The target is the DNA-binding-domain-containing protein of the methylated-DNA-[protein]-cysteine S-methyltransferase family from Alteromonadales. Its binding site combines an exposed N-terminal strand, a leucine-rich helix and tail at the C-terminus, and a neighbouring helix bearing charged residues.

The target sequence: MIKHVESLSETDKLTPAERIWHTVRLIPPGKVAAYGKIADLAGLPGRARYVGYCLRNLPDSLTLPWHRVLLSSGQIAFKAGTPQAIRQQALLENEHVRVSNNRVNLTEFGWQPSLDVLLHELVF

The starting binder, a nanobody of 122 residues: EVQLVESGGGLVQPGGSLTLSCAASGSTSNIRAMAWYRQAPGKKRELVAGILRSGYAAYMDSVKGRFTISRDNAKNSVYLQMNSLRAEDTAVYYCAAIVLTYGSGLRLLRYWGQGTLVTVSS

The two are predicted to dock like this:
Amino acid sequence: MIKHVESLSETDKLTPAERIWHTVRLIPPGKVAAYGKIADLAGLPGRARYVGYCLRNLPDSLTLPWHRVLLSSGQIAFKAGTPQAIRQQALLENEHVRVSNNRVNLTEFGWQPSLDVLLHELVF
Amino acid sequence: EVQLVESGGGLVQPGGSLTLSCAASGSTSNIRAMAWYRQAPGKKRELVAGILRSGYAAYMDSVKGRFTISRDNAKNSVYLQMNSLRAEDTAVYYCAAIVLTYGSGLRLLRYWGQGTLVTVSS
């Protein structure tokens, strides 16, 4: 009983910012993602800087795991030694993500969305 | 509307390899993701691998490292390279396309191909 076509869902339009926020919310504890990967998953390839903008401009009512988003090298975007970098490192280490020299190993800790998440949550 | 045609199924020995192809035609510009599902006799259809328009791919656990999904945007085609095949991979494999349409809101539609049989047997 397989239809040629079926309706999966009817959704409201998500703005580019809402797509980014939704995508970041899906990063599980203990995993991290580069700004560019978040942009790609949110259907906004090439928009890594825009991801940064969206995370700096969160509505006051939103709580997101912004600490799980890093530069493509695995580096924390805040300069080493600043209060912001220290806070981000502490949040990551509380989730058992190893941070060394302001950097996380993306091969070890990089988020790989599950197939279910990919096809049900990240189709923009 | 999108039409999907699978090909490449057949009989193969355990440990062998096979490449499945799925050609999409019709209104293909709105395809956001393509996927392969499979259904073994007496079992529910299961999602095997998927690939986003960006090229990001993911796999069910039992096929990771053995199967690779890829996409050729110029041919509107998706491929499933299946290596190290096992008897439990025997199934009808279905291509699917996930399409976003724009009307009074966003709507997700899933189109199905007719399937191609893969049999892994000594």

Numbering is sequential along each chain and follows no antibody scheme. Nothing here is measured; all structures and outcomes are computed predictions.

At the start, the binder's CDR3 loop pairs backbone to backbone with the target strand from Glu6 to Thr11. CDR2 covers target Leu115 and Leu118 and reaches Lys37, while CDR1 meets the tail at Phe124. Each variant is built on, and compared with, the best design so far, called the baseline.

Would a variant with tyrosine in place of Arg107 and isoleucine in place of Leu108 be predicted to bind less well than the baseline? Yes, less well. In CDR3, Arg107 only grazes the target strand, whereas Leu108 makes backbone hydrogen bonds to target Leu8 and Ser9 and rests against Leu8 and Val123. The variant cannot be placed reliably on the target, and the blame cannot be divided between its mutations.

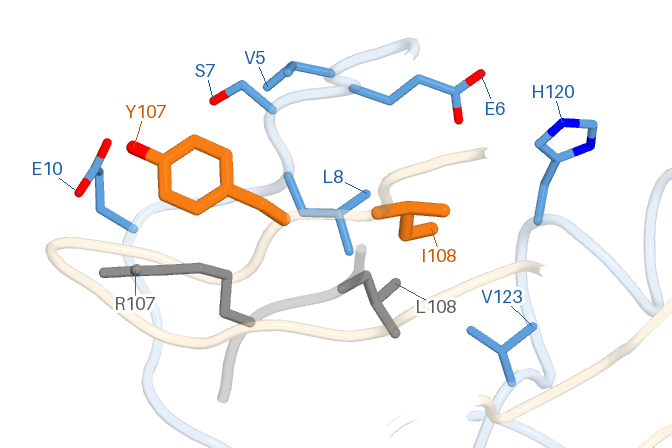
Tyrosine in place of Arg107 and isoleucine in place of Leu108 near target Ser7, Leu8, Glu10 and Val123, with old side chains gray, new ones orange and target residues blue. Each close-up shows one of several predicted models, with close polar atoms joined by dashes; a bond that most other predictions lack is treated as absent in the text.

For predicted binding, is phenylalanine in place of Leu108 an upgrade or a downgrade? A downgrade. The leucine's fit against target Leu8 and Val123 gives way to an uncertain docking. A rigid aromatic ring may be too bulky where the target's strand and tail meet.

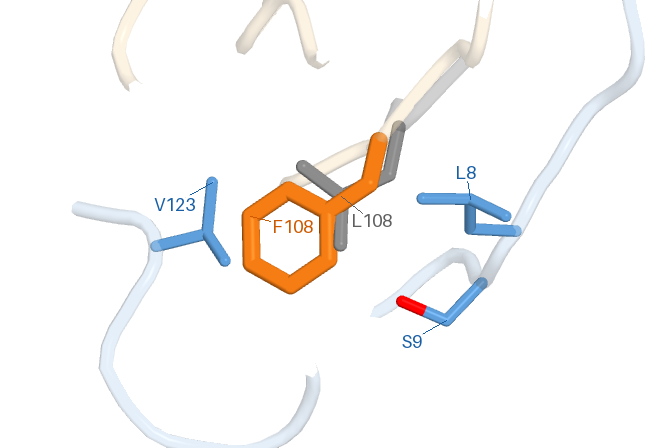
Phenylalanine in place of Leu108, with target Leu8, Ser9 and Val123.

How does predicted affinity change with alanine in place of Ser54? It rises sharply, and the variant becomes the baseline. This CDR2 serine only brushes target Asp40, and alanine makes no lasting contact. Nearby, binder Tyr56 trades its packing against target Pro113 and Leu118 for contact and a hydrogen bond with Asp40. Removing a hydroxyl that lacks a good partner may let the loop settle more comfortably.

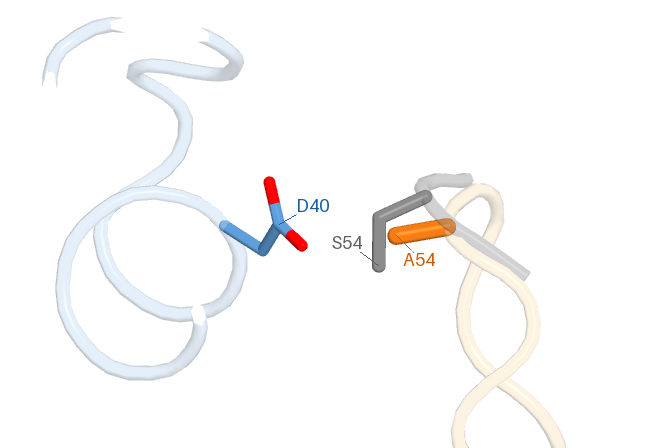
Alanine in place of Ser54, beside target Asp40.

Were the binder to carry leucine in place of Arg110, how would it fare? Likely on par with the baseline, which stays. This CDR3 position loses its salt bridge to target Glu6 but keeps the backbone pairing and the packing against Glu6 and Leu8. That suggests the charge is dispensable when a hydrocarbon side chain still covers the strand.

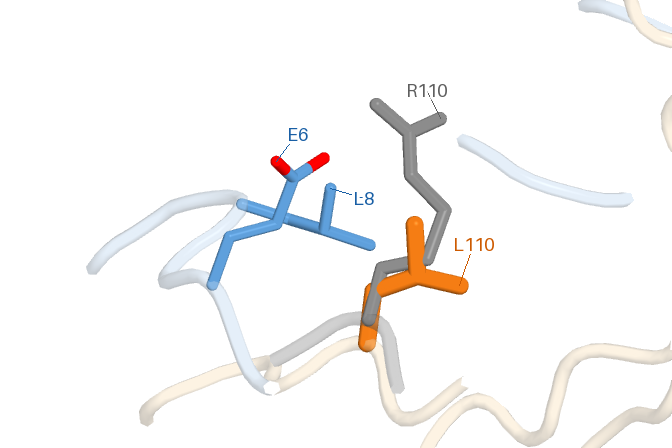
Leucine in place of Arg110, with target Glu6 and Leu8.

Is there any binding benefit from tryptophan in place of Tyr56? None; it is a predicted liability. Like the tyrosine, tryptophan in this CDR2 position lies against target Lys37, Asp40 and Leu41 and hydrogen-bonds to Asp40. The contacts do not explain the decline.

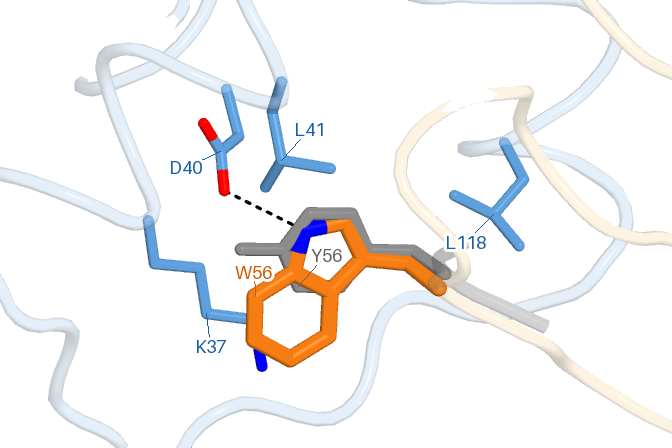
Tryptophan in place of Tyr56, among target Lys37, Asp40, Leu41 and Leu118.

Say we put asparagine in place of Tyr56 and valine in place of Ala58: gain, loss or no real change in predicted binding? A large loss. In the baseline, Tyr56 covers target Lys37, Asp40 and Leu41, and its CDR2 neighbour Ala58 nestles against Leu115 and Leu118. The variant has no dependable placement. Losing the ring, crowding the leucines, or both could be responsible.

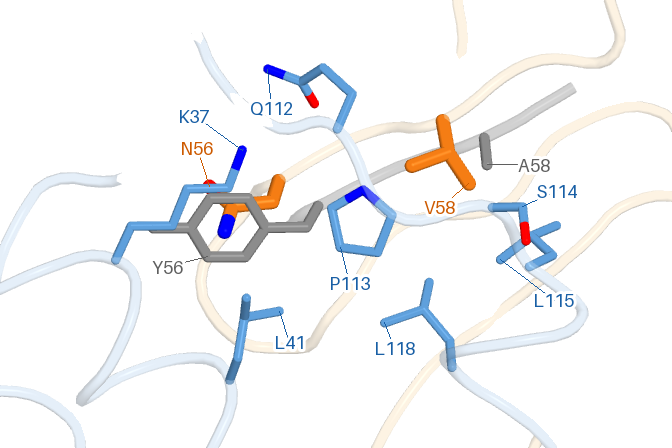
Asparagine in place of Tyr56 and valine in place of Ala58, near target Lys37, Leu41, Leu115 and Leu118.

Would arginine in place of Tyr56 be expected to weaken binding? Yes, greatly. The tyrosine's packing and its hydrogen bond to target Asp40 give way to an uncertain complex. Arginine lacks the aromatic ring and would bring positive charge near target Lys37, both plausible costs.

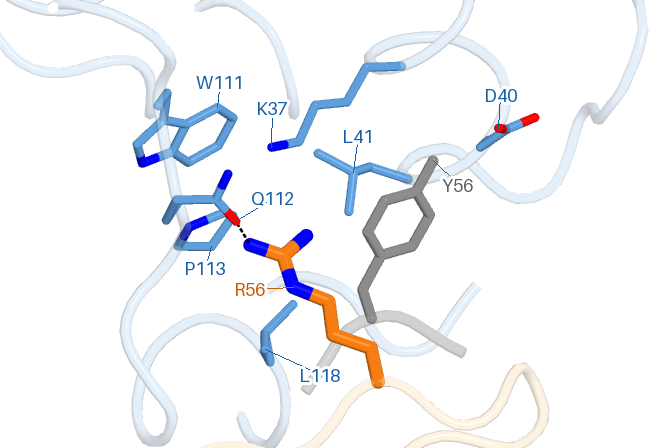
Arginine in place of Tyr56, with target Lys37, Asp40, Leu41 and Gln112.

Is isoleucine in place of Ala58 an upgrade or a downgrade for modelled binding? A severe downgrade. Alanine's lone methyl group already reaches target Leu115 and Leu118, and with isoleucine no convincing complex forms. There is probably too little room for a branched side chain against this helix.

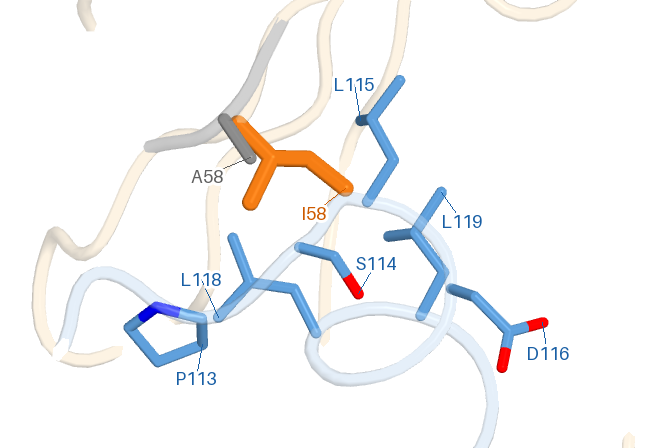
Isoleucine in place of Ala58, with the variant laid onto the earlier design's pose, near target Leu115, Leu118 and Leu119.

What happens to predicted affinity with leucine in place of Ala58? It falls steeply. Again the close contact with target Leu115 and Leu118 yields to an unreliable docking. Moving the branch farther from the backbone does not help, which points to size as the problem: a hydrophobic patch rewards added bulk only where there is space.

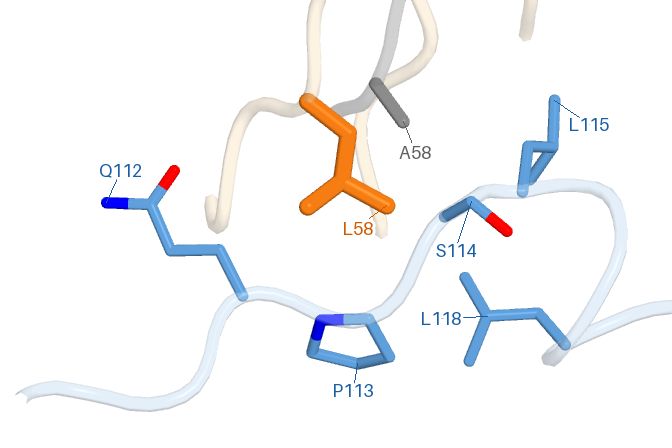
Leucine in place of Ala58, with target Pro113, Leu115 and Leu118.

Were the binder to carry glutamine in place of Arg32, how would it compare with the baseline? Likely far worse. This CDR1 arginine lies against the target's last residue, Phe124, and hydrogen-bonds to its backbone. With glutamine, the binder's position becomes doubtful. Glutamine can donate hydrogen bonds too, so arginine's reach or positive charge may be what suits the end of the target chain.

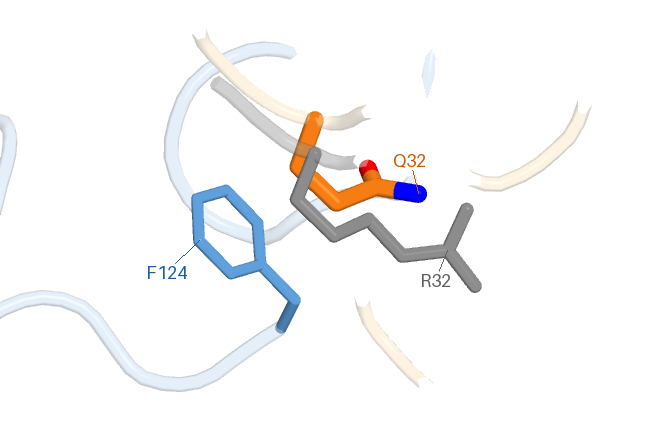
Glutamine in place of Arg32, beside target Phe124.

Does valine in place of Leu106 bring any binding benefit? Yes, a predicted benefit, and it joins Ala54 in the baseline. At this CDR3 position, both residues pair with the backbone of target Thr11 and touch Lys13. Elsewhere, binder Ala54 gains contact with target Asp40, and binder Ile98 leaves target Leu8. The local contacts offer no explanation, though valine's preference for extended backbones may steady the strand pairing.

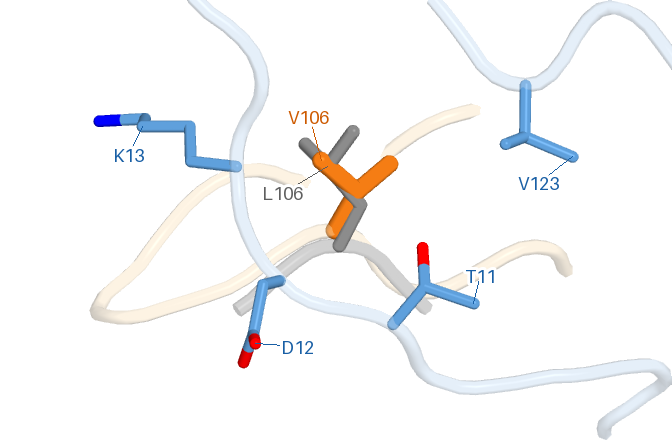
Valine in place of Leu106, with target Thr11, Asp12, Lys13 and Val123.

Say proline goes in place of Gly50: is the prediction a gain, a loss or no real change? A heavy loss. This CDR2 glycine hardly reaches target Leu115 and Leu118, while proline presses against both and Leu119 as well. More contact need not mean a better design. Proline restricts the backbone and removes an amide hydrogen, which may strain the nanobody's own fold.

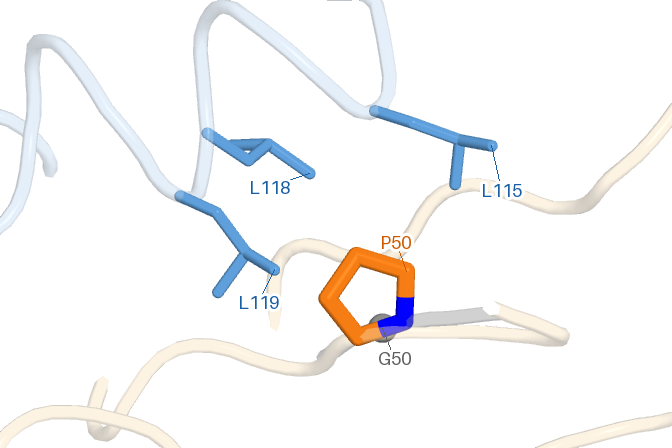
Proline in place of Gly50, facing target Leu115, Leu118 and Leu119.

Would a variant with lysine in place of Arg110 bind less well in the prediction? No, about as well, so the baseline keeps arginine. Lysine preserves the backbone bond to target Glu6 and the packing against Glu6 and Leu8, but loses the salt bridge despite its charge. As with leucine, that bridge appears to matter little.

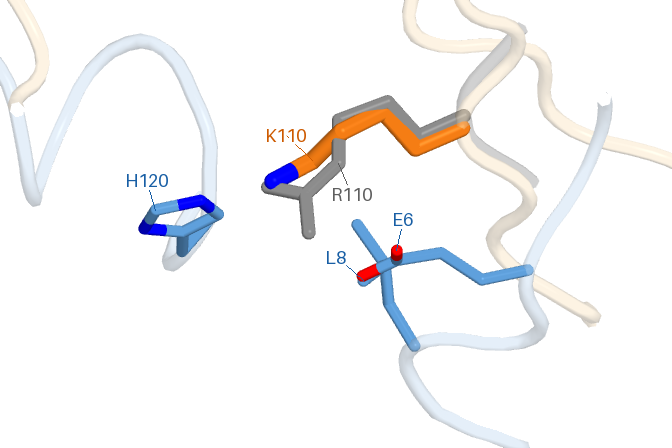
Lysine in place of Arg110, with target Glu6, Leu8 and His120.

Is arginine in place of Ser104, together with lysine in place of Leu108, a predicted upgrade or downgrade? An upgrade, and both CDR3 mutations are carried forward. Binder position 104 only skims target Lys13, before and after. Lys108 retains the backbone pairing with target Leu8 and Ser9 and the packing against Leu8 and Val123, and adds a hydrogen bond to the Val123 backbone. Its flexible stem seems to stand in for leucine while its amine reaches the tail, but neither mutation is tested alone, so the credit belongs to the pair.

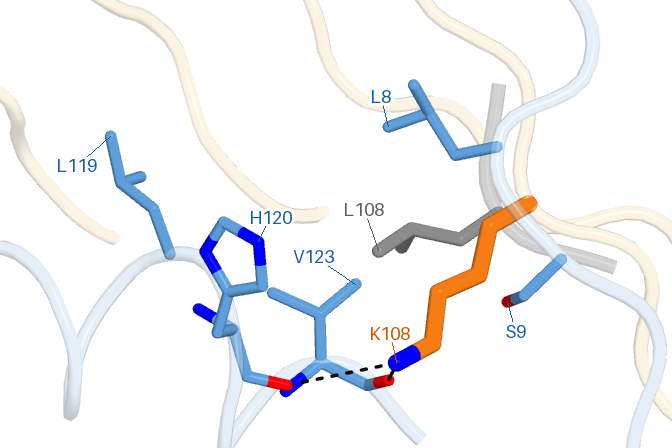
Lysine in place of Leu108, among target Leu8, Ser9, Leu119 and Val123.

How does predicted affinity respond to methionine in place of Ala33? It rises, and methionine enters the baseline. The CDR1 alanine scarcely meets target Leu119, whereas methionine settles against Leu118, plausibly filling spare room beside the helix. Binder Arg32 also renews its hold on target Phe124, and binder Tyr56 exchanges contact with target Asp40 for Gln112, so the benefit may be spread across the interface.

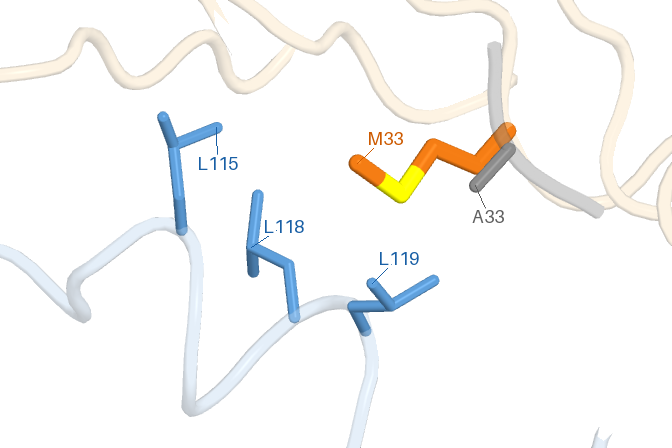
Methionine in place of Ala33, with target Leu115, Leu118 and Leu119.

Were the binder to carry glycine in place of Arg110, how would it fare against the target? Likely far worse than the baseline. The backbone bond and salt bridge to target Glu6 vanish, along with the packing against Glu6 and Leu8, and the binder shifts position. Since leucine and lysine are tolerated, the probable cause is lost packing and a backbone too flexible to stay paired.

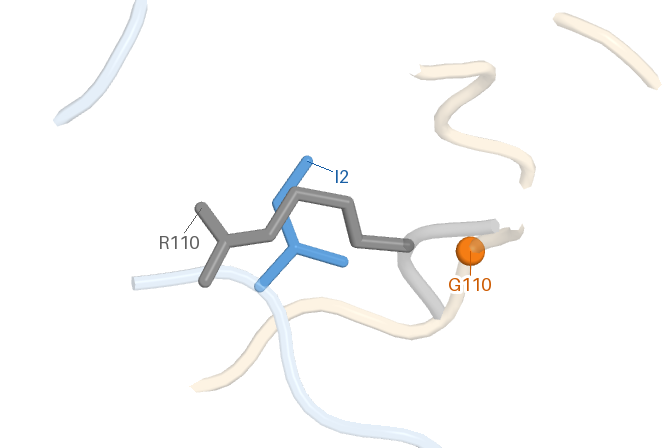
Glycine in place of Arg110, with the old binder laid onto the new pose and target Ile2 drawn.

Is any binding benefit expected from lysine in place of Tyr56? None; it is a serious predicted liability. In this baseline the tyrosine touches target Lys37, Gln112, Pro113 and Leu118, hydrogen-bonding to Gln112 and the Pro113 backbone. Lysine keeps only the contact with Lys37, setting like charges side by side. As with arginine, repulsion probably compounds the loss of the ring.

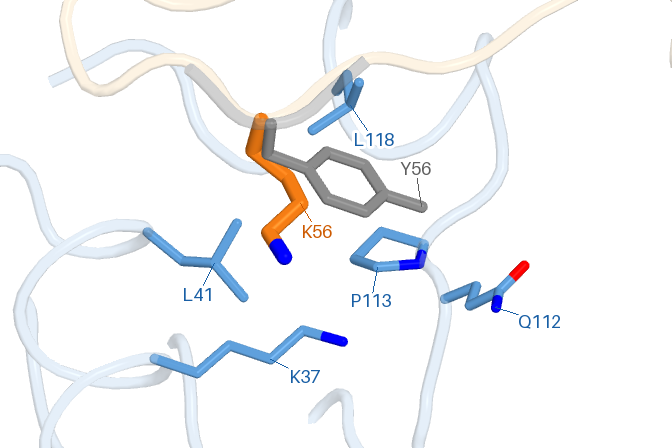
Lysine in place of Tyr56, with target Lys37, Gln112, Pro113 and Leu118.

The best design overall carries Met33, Ala54, Arg104, Val106 and Lys108. It is predicted to bind far better than the starting nanobody, and its interface is modelled with confidence.

Its sequence: EVQLVESGGGLVQPGGSLTLSCAASGSTSNIRMMAWYRQAPGKKRELVAGILRAGYAAYMDSVKGRFTISRDNAKNSVYLQMNSLRAEDTAVYYCAAIVLTYGRGVRKLRYWGQGTLVTVSS

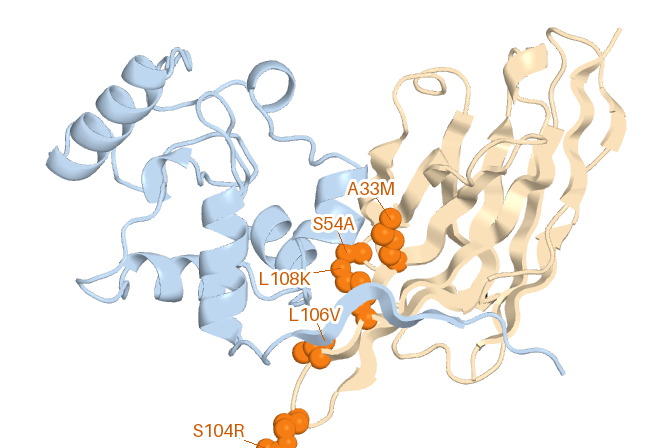
The final complex, with the target pale blue, the binder pale orange and side chains that differ from the start shown as orange spheres.

Along the target's N-terminal strand, the predictions favor backbone pairing through binder positions 106, 108, 110 and 112. Valine is preferred to leucine at 106. Position 108 suits a flexible side chain against target Leu8, either leucine or, alongside Arg104, lysine. Position 110 needs a side chain that covers target Glu6 and Leu8, with charge optional.

Around the target's helices and tail, the predictions favor a binder with arginine at 32 to hold target Phe124, methionine at 33 to reach target Leu118, alanine at 54 beside target Asp40, tyrosine at 56 for both packing and hydrogen bonding, and a small alanine at 58 against target Leu115. They disfavor proline at 50, tryptophan or positive charge at 56, bulky branched residues at 58, phenylalanine at 108 and glycine at 110.